The target is UPF0235 protein HQ492_10785, from Chromatiales.

Target sequence: MSVRVHPRARHDEVVGVKDGHLHIRTTVPPTDGKANKAVTRMLADYLKIAPSRLTLLRGDSQRNKQFLIRV

Starting binder sequence: DNKNPLFFEVIIDKKLITKDELKEIIEKVIEKEGASDGVSVRVEPVEEKGKENELNLEISKLKSVDDKILQRVLSKVLKELEPYNVLFLLNIPQ

Predicted starting complex, target first:
Amino acid sequence: MSVRVHPRARHDEVVGVKDGHLHIRTTVPPTDGKANKAVTRMLADYLKIAPSRLTLLRGDSQRNKQFLIRV
Amino acid sequence: DNKNPLFFEVIIDKKLITKDELKEIIEKVIEKEGASDGVSVRVEPVEEKGKENELNLEISKLKSVDDKILQRVLSKVLKELEPYNVLFLLNIPQ
């Protein structure tokens, strides 16, 4: 699953799907490890699964992130 | 071009679920959420030896349909697939 992160937003928000990406806004910088944790938690809440079921595979320090989802 | 697709690679255990059963489960969720006219699913096998358990999955929403509807569909699909030990890997669009 591909996620596009919009950093330094005024609010944390899952925006929606566009151009094959789920767009997530976050208040944290994109290169901070805290941003990855925040995005993982937001995606887990969006999908209504435990955060432990998500693994970030690509884009650790980038805006485009790829996730593995274990159901 | 009136749709917003999400792409997944999916790994199934064929002892637990087939491609057709996976597609049917997703279609039933879409129907139960009242989204049949605005959300669609496409499931295709990966046509490669050694990848018999891998599928290309596309779940698409019309741009006019509320993103919260897609969210509900995705959440319920994941819940319905829990017994089948399905793995989802998001495709990077080209």

Every structure and binding change described here is a computational prediction, not an experimental observation.

The first mutant is D67M. Asp67, in the binder's second helix, only grazes the target's Val15, Gly16, Val17 and Tyr46. With this change, the design is likely a poorer binder than the parent sequence. Methionine rests against target residues Val14, Val15 and Gly16, but the binder's Leu70 loses the target's Val17. In this pose, the new packing may not repay that loss.

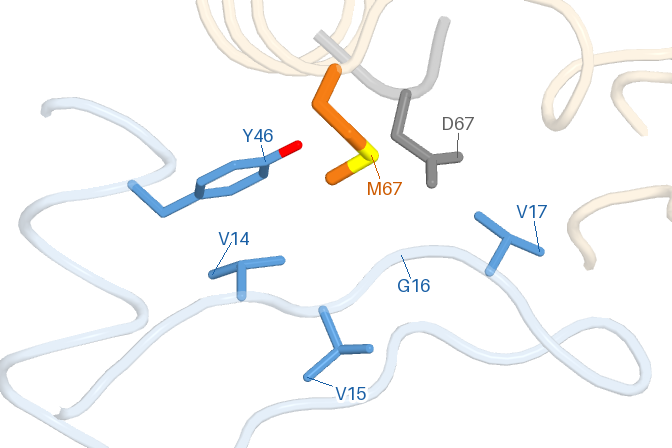
D67M beside target residues Val14 to Val17 and Tyr46, with the old side chain in gray, the new one in orange and the target in blue. Each close-up shows one of several predicted models, with close polar atoms joined by dashes; some don't hold up in repeat predictions, and the text doesn't count them.

L89K replaces a leucine in the binder's fourth strand that lies against the target's Leu68. Against the parent sequence, it is predicted to leave binding about unchanged. Lysine only brushes the target's Met1 and Leu68, so the leucine's packing seems to contribute little. The change is not kept.

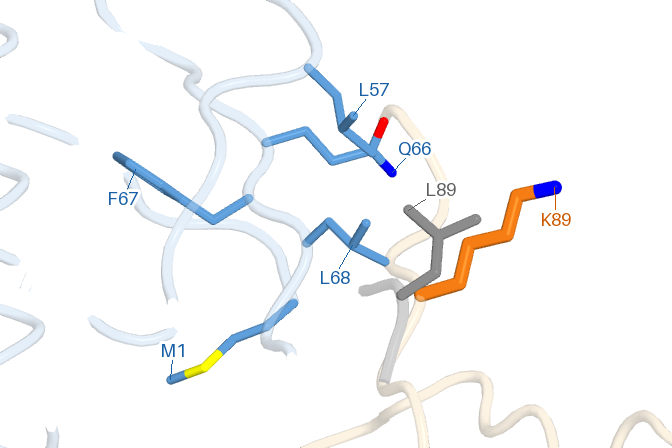
L89K with the target's Met1, Leu57, Gln66, Phe67 and Leu68.

P5Q alters the binder's first strand, where Pro5 scarcely reaches the target's Val17 and Gly20. This mutant's affinity is estimated to be close to that of the parent sequence. Gln5 makes a backbone hydrogen bond with the target's Gly20, apparently for little net gain, and proline stays.

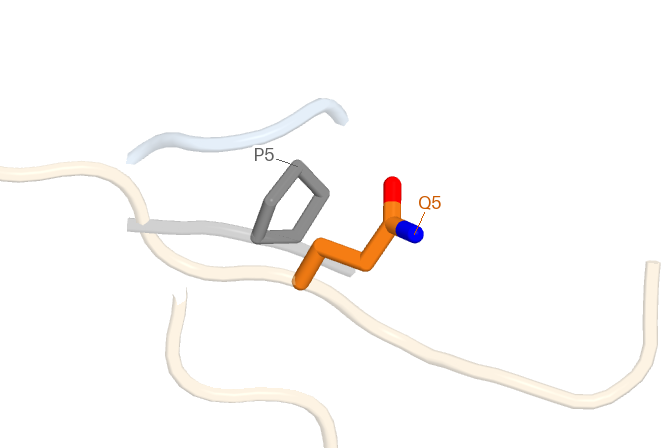
P5Q, with no target residue near enough to be drawn.

F88L/L89V changes neighbors in the fourth strand. Phe88 pairs its backbone with the target's Ile69 and touches both Ile69 and Val71, while Leu89 touches the target's Leu68. Together, the changes raise predicted affinity, and this mutant becomes the parent sequence. Leu88 keeps the backbone bond and the Val71 contact, and Val89 reaches the target's Leu57, Gln66 and Leu68. Valine's branched side chain favors strands and may help the pairing, but neither change can be credited alone.

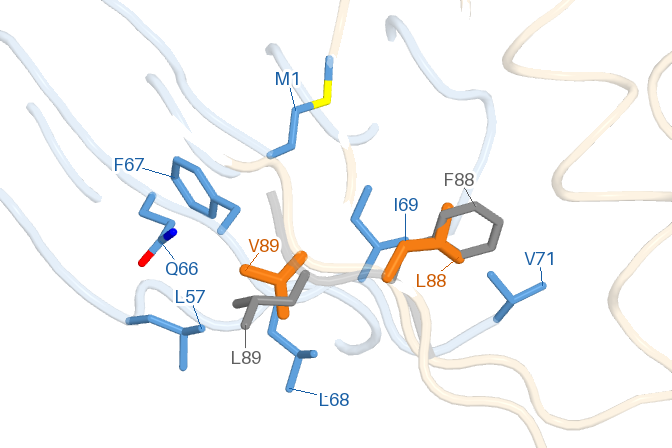
F88L/L89V among the target's Met1, Leu57, Gln66 to Ile69, and Val71.

Next is N4K/E82K. The binder's Asn4 lies against the target's Val17 and hydrogen-bonds to its backbone, while Glu82, in the second helix, just reaches the target's Val71. The result is likely a poorer binder than the parent sequence. Lys4 loses the hydrogen bond, and Lys82, though it packs against Val71, brings a positive charge near the target's Arg53. The lost bond, the repulsion or both could be responsible.

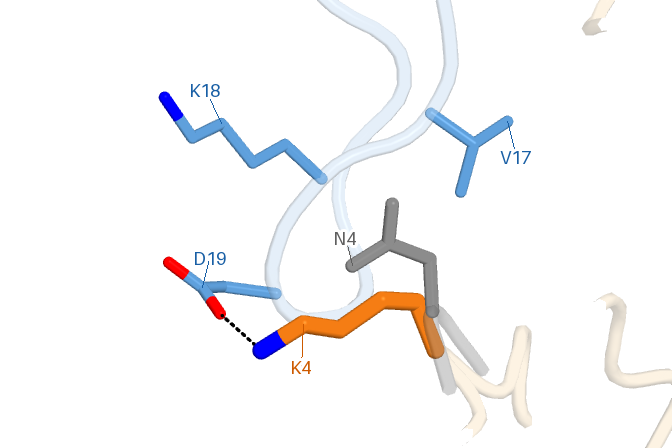
N4K near the target's Val17, Lys18 and Asp19.

L78R changes a second-helix leucine that sits against the target's Leu47, Ile49 and Ile69. Compared with the parent sequence, it is predicted to make a much poorer binder. No reliable pose emerges, so the new contacts are unknown. A charged group is costly to bury among such nonpolar side chains, which probably explains the drop.

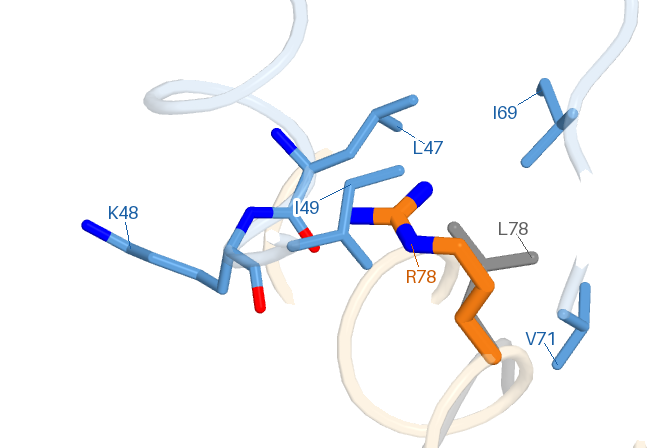
L78R laid onto the parent's pose, near the target's Leu47, Lys48, Ile49, Ile69 and Val71.

L88A trims the binder leucine that touches the target's Val71 and pairs with the backbone of its Ile69. Affinity is estimated to stay near that of the parent sequence, which is retained. Alanine preserves the backbone bond, and the binder's Val86 takes up contact with Val71. The backbone seems to matter more here than side-chain bulk.

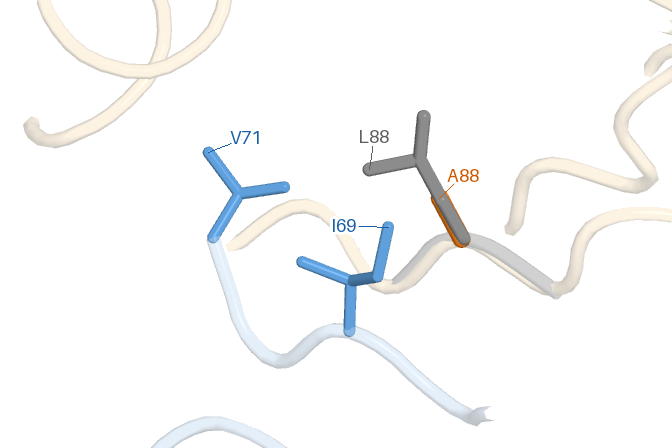
L88A beside the target's Ile69 and Val71.

Q71W replaces a second-helix glutamine that rests on the target's Tyr46 and hydrogen-bonds to its backbone. This change sharply lowers predicted affinity. Tryptophan loses the bond but touches the target's Met1, Leu22, Leu43, Tyr46 and Leu47. Those contacts do not explain the drop, though the large ring may be hard to accommodate. More contact need not mean a better fit.

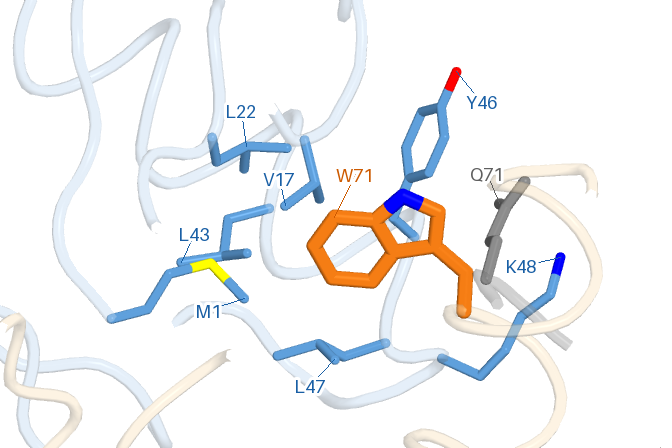
Q71W among the target's Met1, Val17, Leu22, Leu43, Tyr46, Leu47 and Lys48.

L78K returns to the binder leucine that meets the target's Leu47, Ile49 and Ile69. This mutant is likely a far poorer binder than the parent sequence, and it has no dependable pose. Lysine is slimmer than arginine but fares similarly, suggesting that this nonpolar patch resists a positive charge.

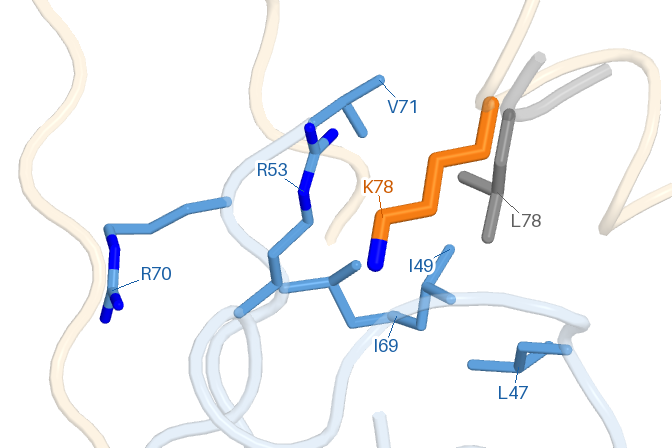
L78K laid onto the parent's pose, near the target's Leu47, Ile49, Arg53 and Ile69 to Val71.

L6Y/F8Y puts tyrosines in the first strand, where Leu6 contacts the target's Val17 and His21, and Phe8 contacts its Met1. Against the parent sequence, the pair is predicted to weaken binding greatly. The complex cannot be modelled with confidence. Extra bulk at position 6, or a buried hydroxyl at either position, might be the cause.

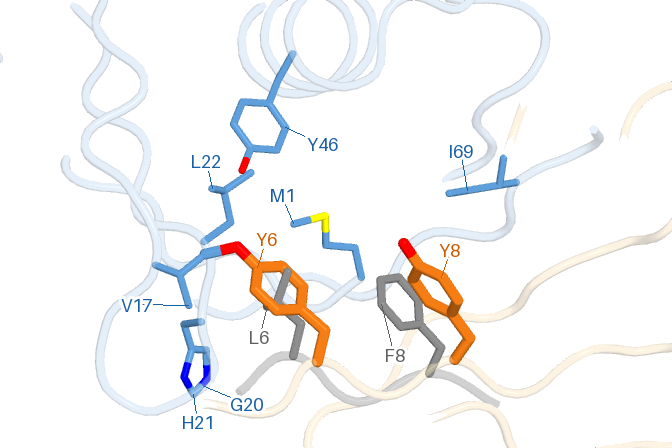
L6Y/F8Y with the target's Met1, Val17, Gly20 to Leu22, Tyr46 and Ile69.

P93L lies near the end of the fourth strand, where Pro93 touches the target's Gly20. Its affinity is estimated to be much higher than that of the parent sequence, and the change is carried forward. Leu93 packs against the target's His21, His23 and Arg63 and forms backbone hydrogen bonds with its Leu22 and Ile24. Proline has no amide hydrogen to donate, so replacing it probably lets the strand pair further along the target. Elsewhere, the binder's Pro5 and Phe7 gain backbone bonds with Gly20, while its Asn4 loses the bond to the target's Val17.

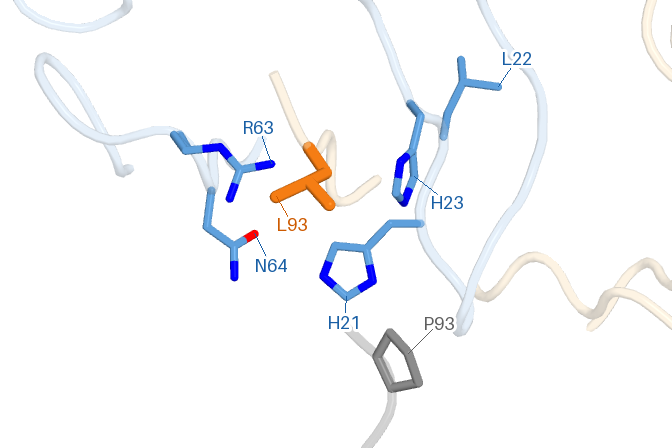
P93L with the old binder laid onto the new pose, beside the target's His21, Leu22, His23, Arg63 and Asn64.

In L74F/L88I, the original Leu74 of the second helix touches the target's Tyr46, and Leu88 now touches both its Ile69 and Val71. These changes greatly lower predicted affinity. Phe74 contacts the target's Leu47 instead, Ile88 keeps the leucine's contacts, and the binder's Asn4 loses its packing on the target's Val17. Crowding by the ring is possible, but the contacts neither explain so large a drop nor single out one change.

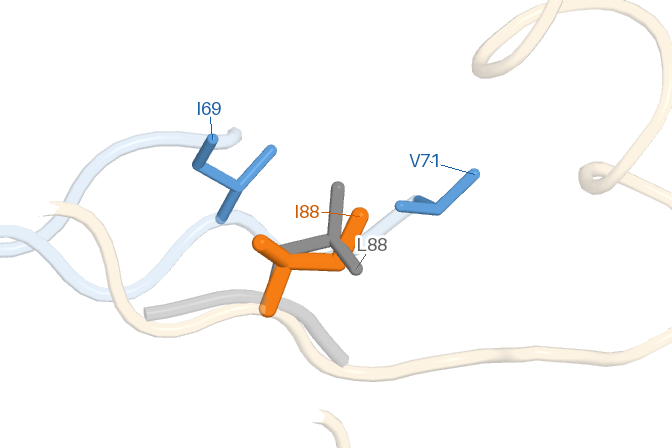
L88I beside the target's Ile69 and Val71.

Q71N shortens the binder glutamine that packs against the target's Tyr46 and bonds to its backbone. The mutant is likely on par with the parent sequence and is not adopted. Asparagine keeps the packing without the hydrogen bond, while contacts elsewhere are both gained and lost. That bond therefore looks dispensable, which makes bulk the more plausible problem with tryptophan.

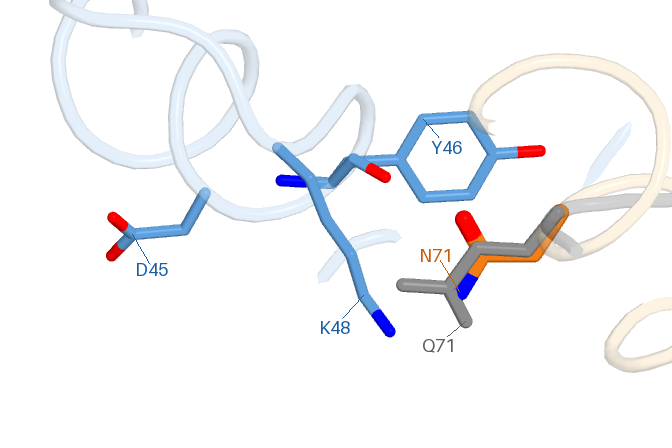
Q71N near the target's Asp45, Tyr46 and Lys48.

D67M now enters a binder carrying F88L/L89V/P93L, in which Asp67 lightly contacts the target's Val15, Gly16 and Tyr46. Against this parent sequence, it is predicted to give a better binder, and it is kept. Met67 packs against the target's Gly16 and Val17, and its backbone hydrogen-bonds to Tyr46. The binder's Asn4 also regains its bond to Val17. Earlier, methionine lay toward the target's Val14, so its value seems to depend on the pose the rest of the binder sets.

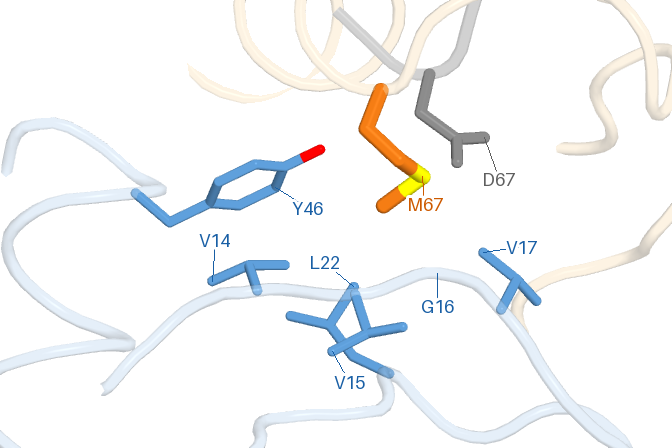
D67M with the target's Val14 to Val17, Leu22 and Tyr46.

L88P puts proline where the binder's leucine pairs with the target's Ile69 and touches both Ile69 and Val71. Affinity is estimated to be lower than that of the parent sequence. Pro88 retains a backbone bond and packing with Ile69, but it loses Val71, as does the backbone bond from the binder's Val86. Proline's constrained backbone probably disturbs this end of the strand pairing.

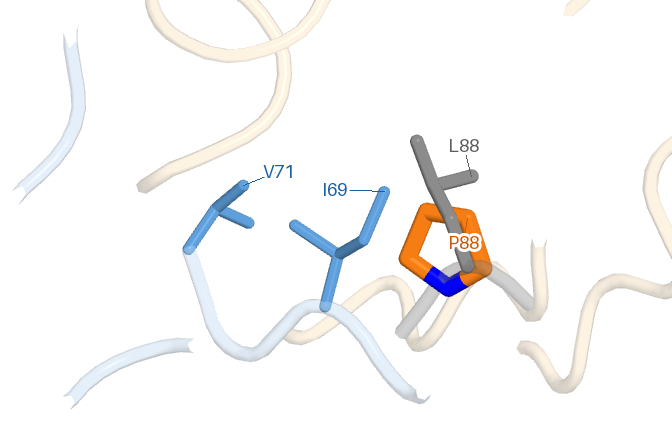
L88P next to the target's Ile69 and Val71.

L88A shortens that same leucine, removing most of the side chain that meets the target's Ile69 and Val71. This keeps predicted affinity about unchanged, and the parent sequence stands. Alanine still bonds to and touches Ile69, and the binder's Val86 again covers Val71. A small residue seems sufficient as long as the strand stays paired.

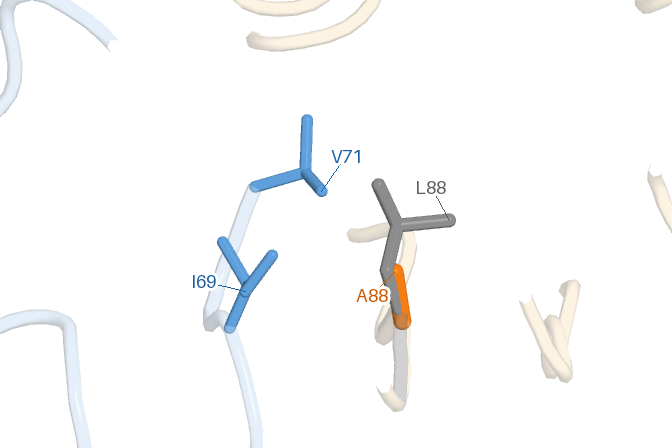
L88A against the target's Ile69 and Val71.

The best design overall carries D67M/F88L/L89V/P93L. It has a confidently modelled interface and is predicted to bind far better than the starting design.

Final binder sequence: DNKNPLFFEVIIDKKLITKDELKEIIEKVIEKEGASDGVSVRVEPVEEKGKENELNLEISKLKSVDMKILQRVLSKVLKELEPYNVLLVLNILQ

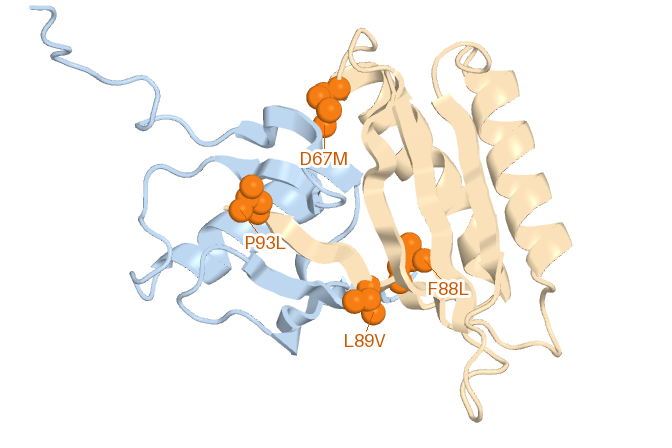
The whole final complex, with the target in pale blue, the binder in pale orange and the side chains that differ from the start as orange spheres.

For this target, the predictions favor a binder strand with extended backbone pairing, running from Val86 against the target's Val71 to Leu93 against its Leu22 and Ile24. Proline is best avoided at binder positions 88 and 93. Leucine suits 93, either leucine or alanine serves at 88, and valine at 89 is supported only together with Leu88. In the final model, the binder's Leu90 and Ile92 add nonpolar packing on the target's Leu22, and its Gln94 hydrogen-bonds to the target's Thr26, though these positions are not varied.

On the binder's second helix, the predictions favor leucine at 78, facing the nonpolar patch around the target's Leu47, and strongly disfavor arginine or lysine there. Position 71 accepts glutamine or asparagine against the target's Tyr46, but not tryptophan. Methionine at 67 helps in the background with the extended strand pairing. The binder's Glu82, which forms a salt bridge with the target's Arg53 in the final model, looks worth keeping, as do its Asn4, Leu6, Phe8 and Leu74, although each of these is changed only as part of a pair.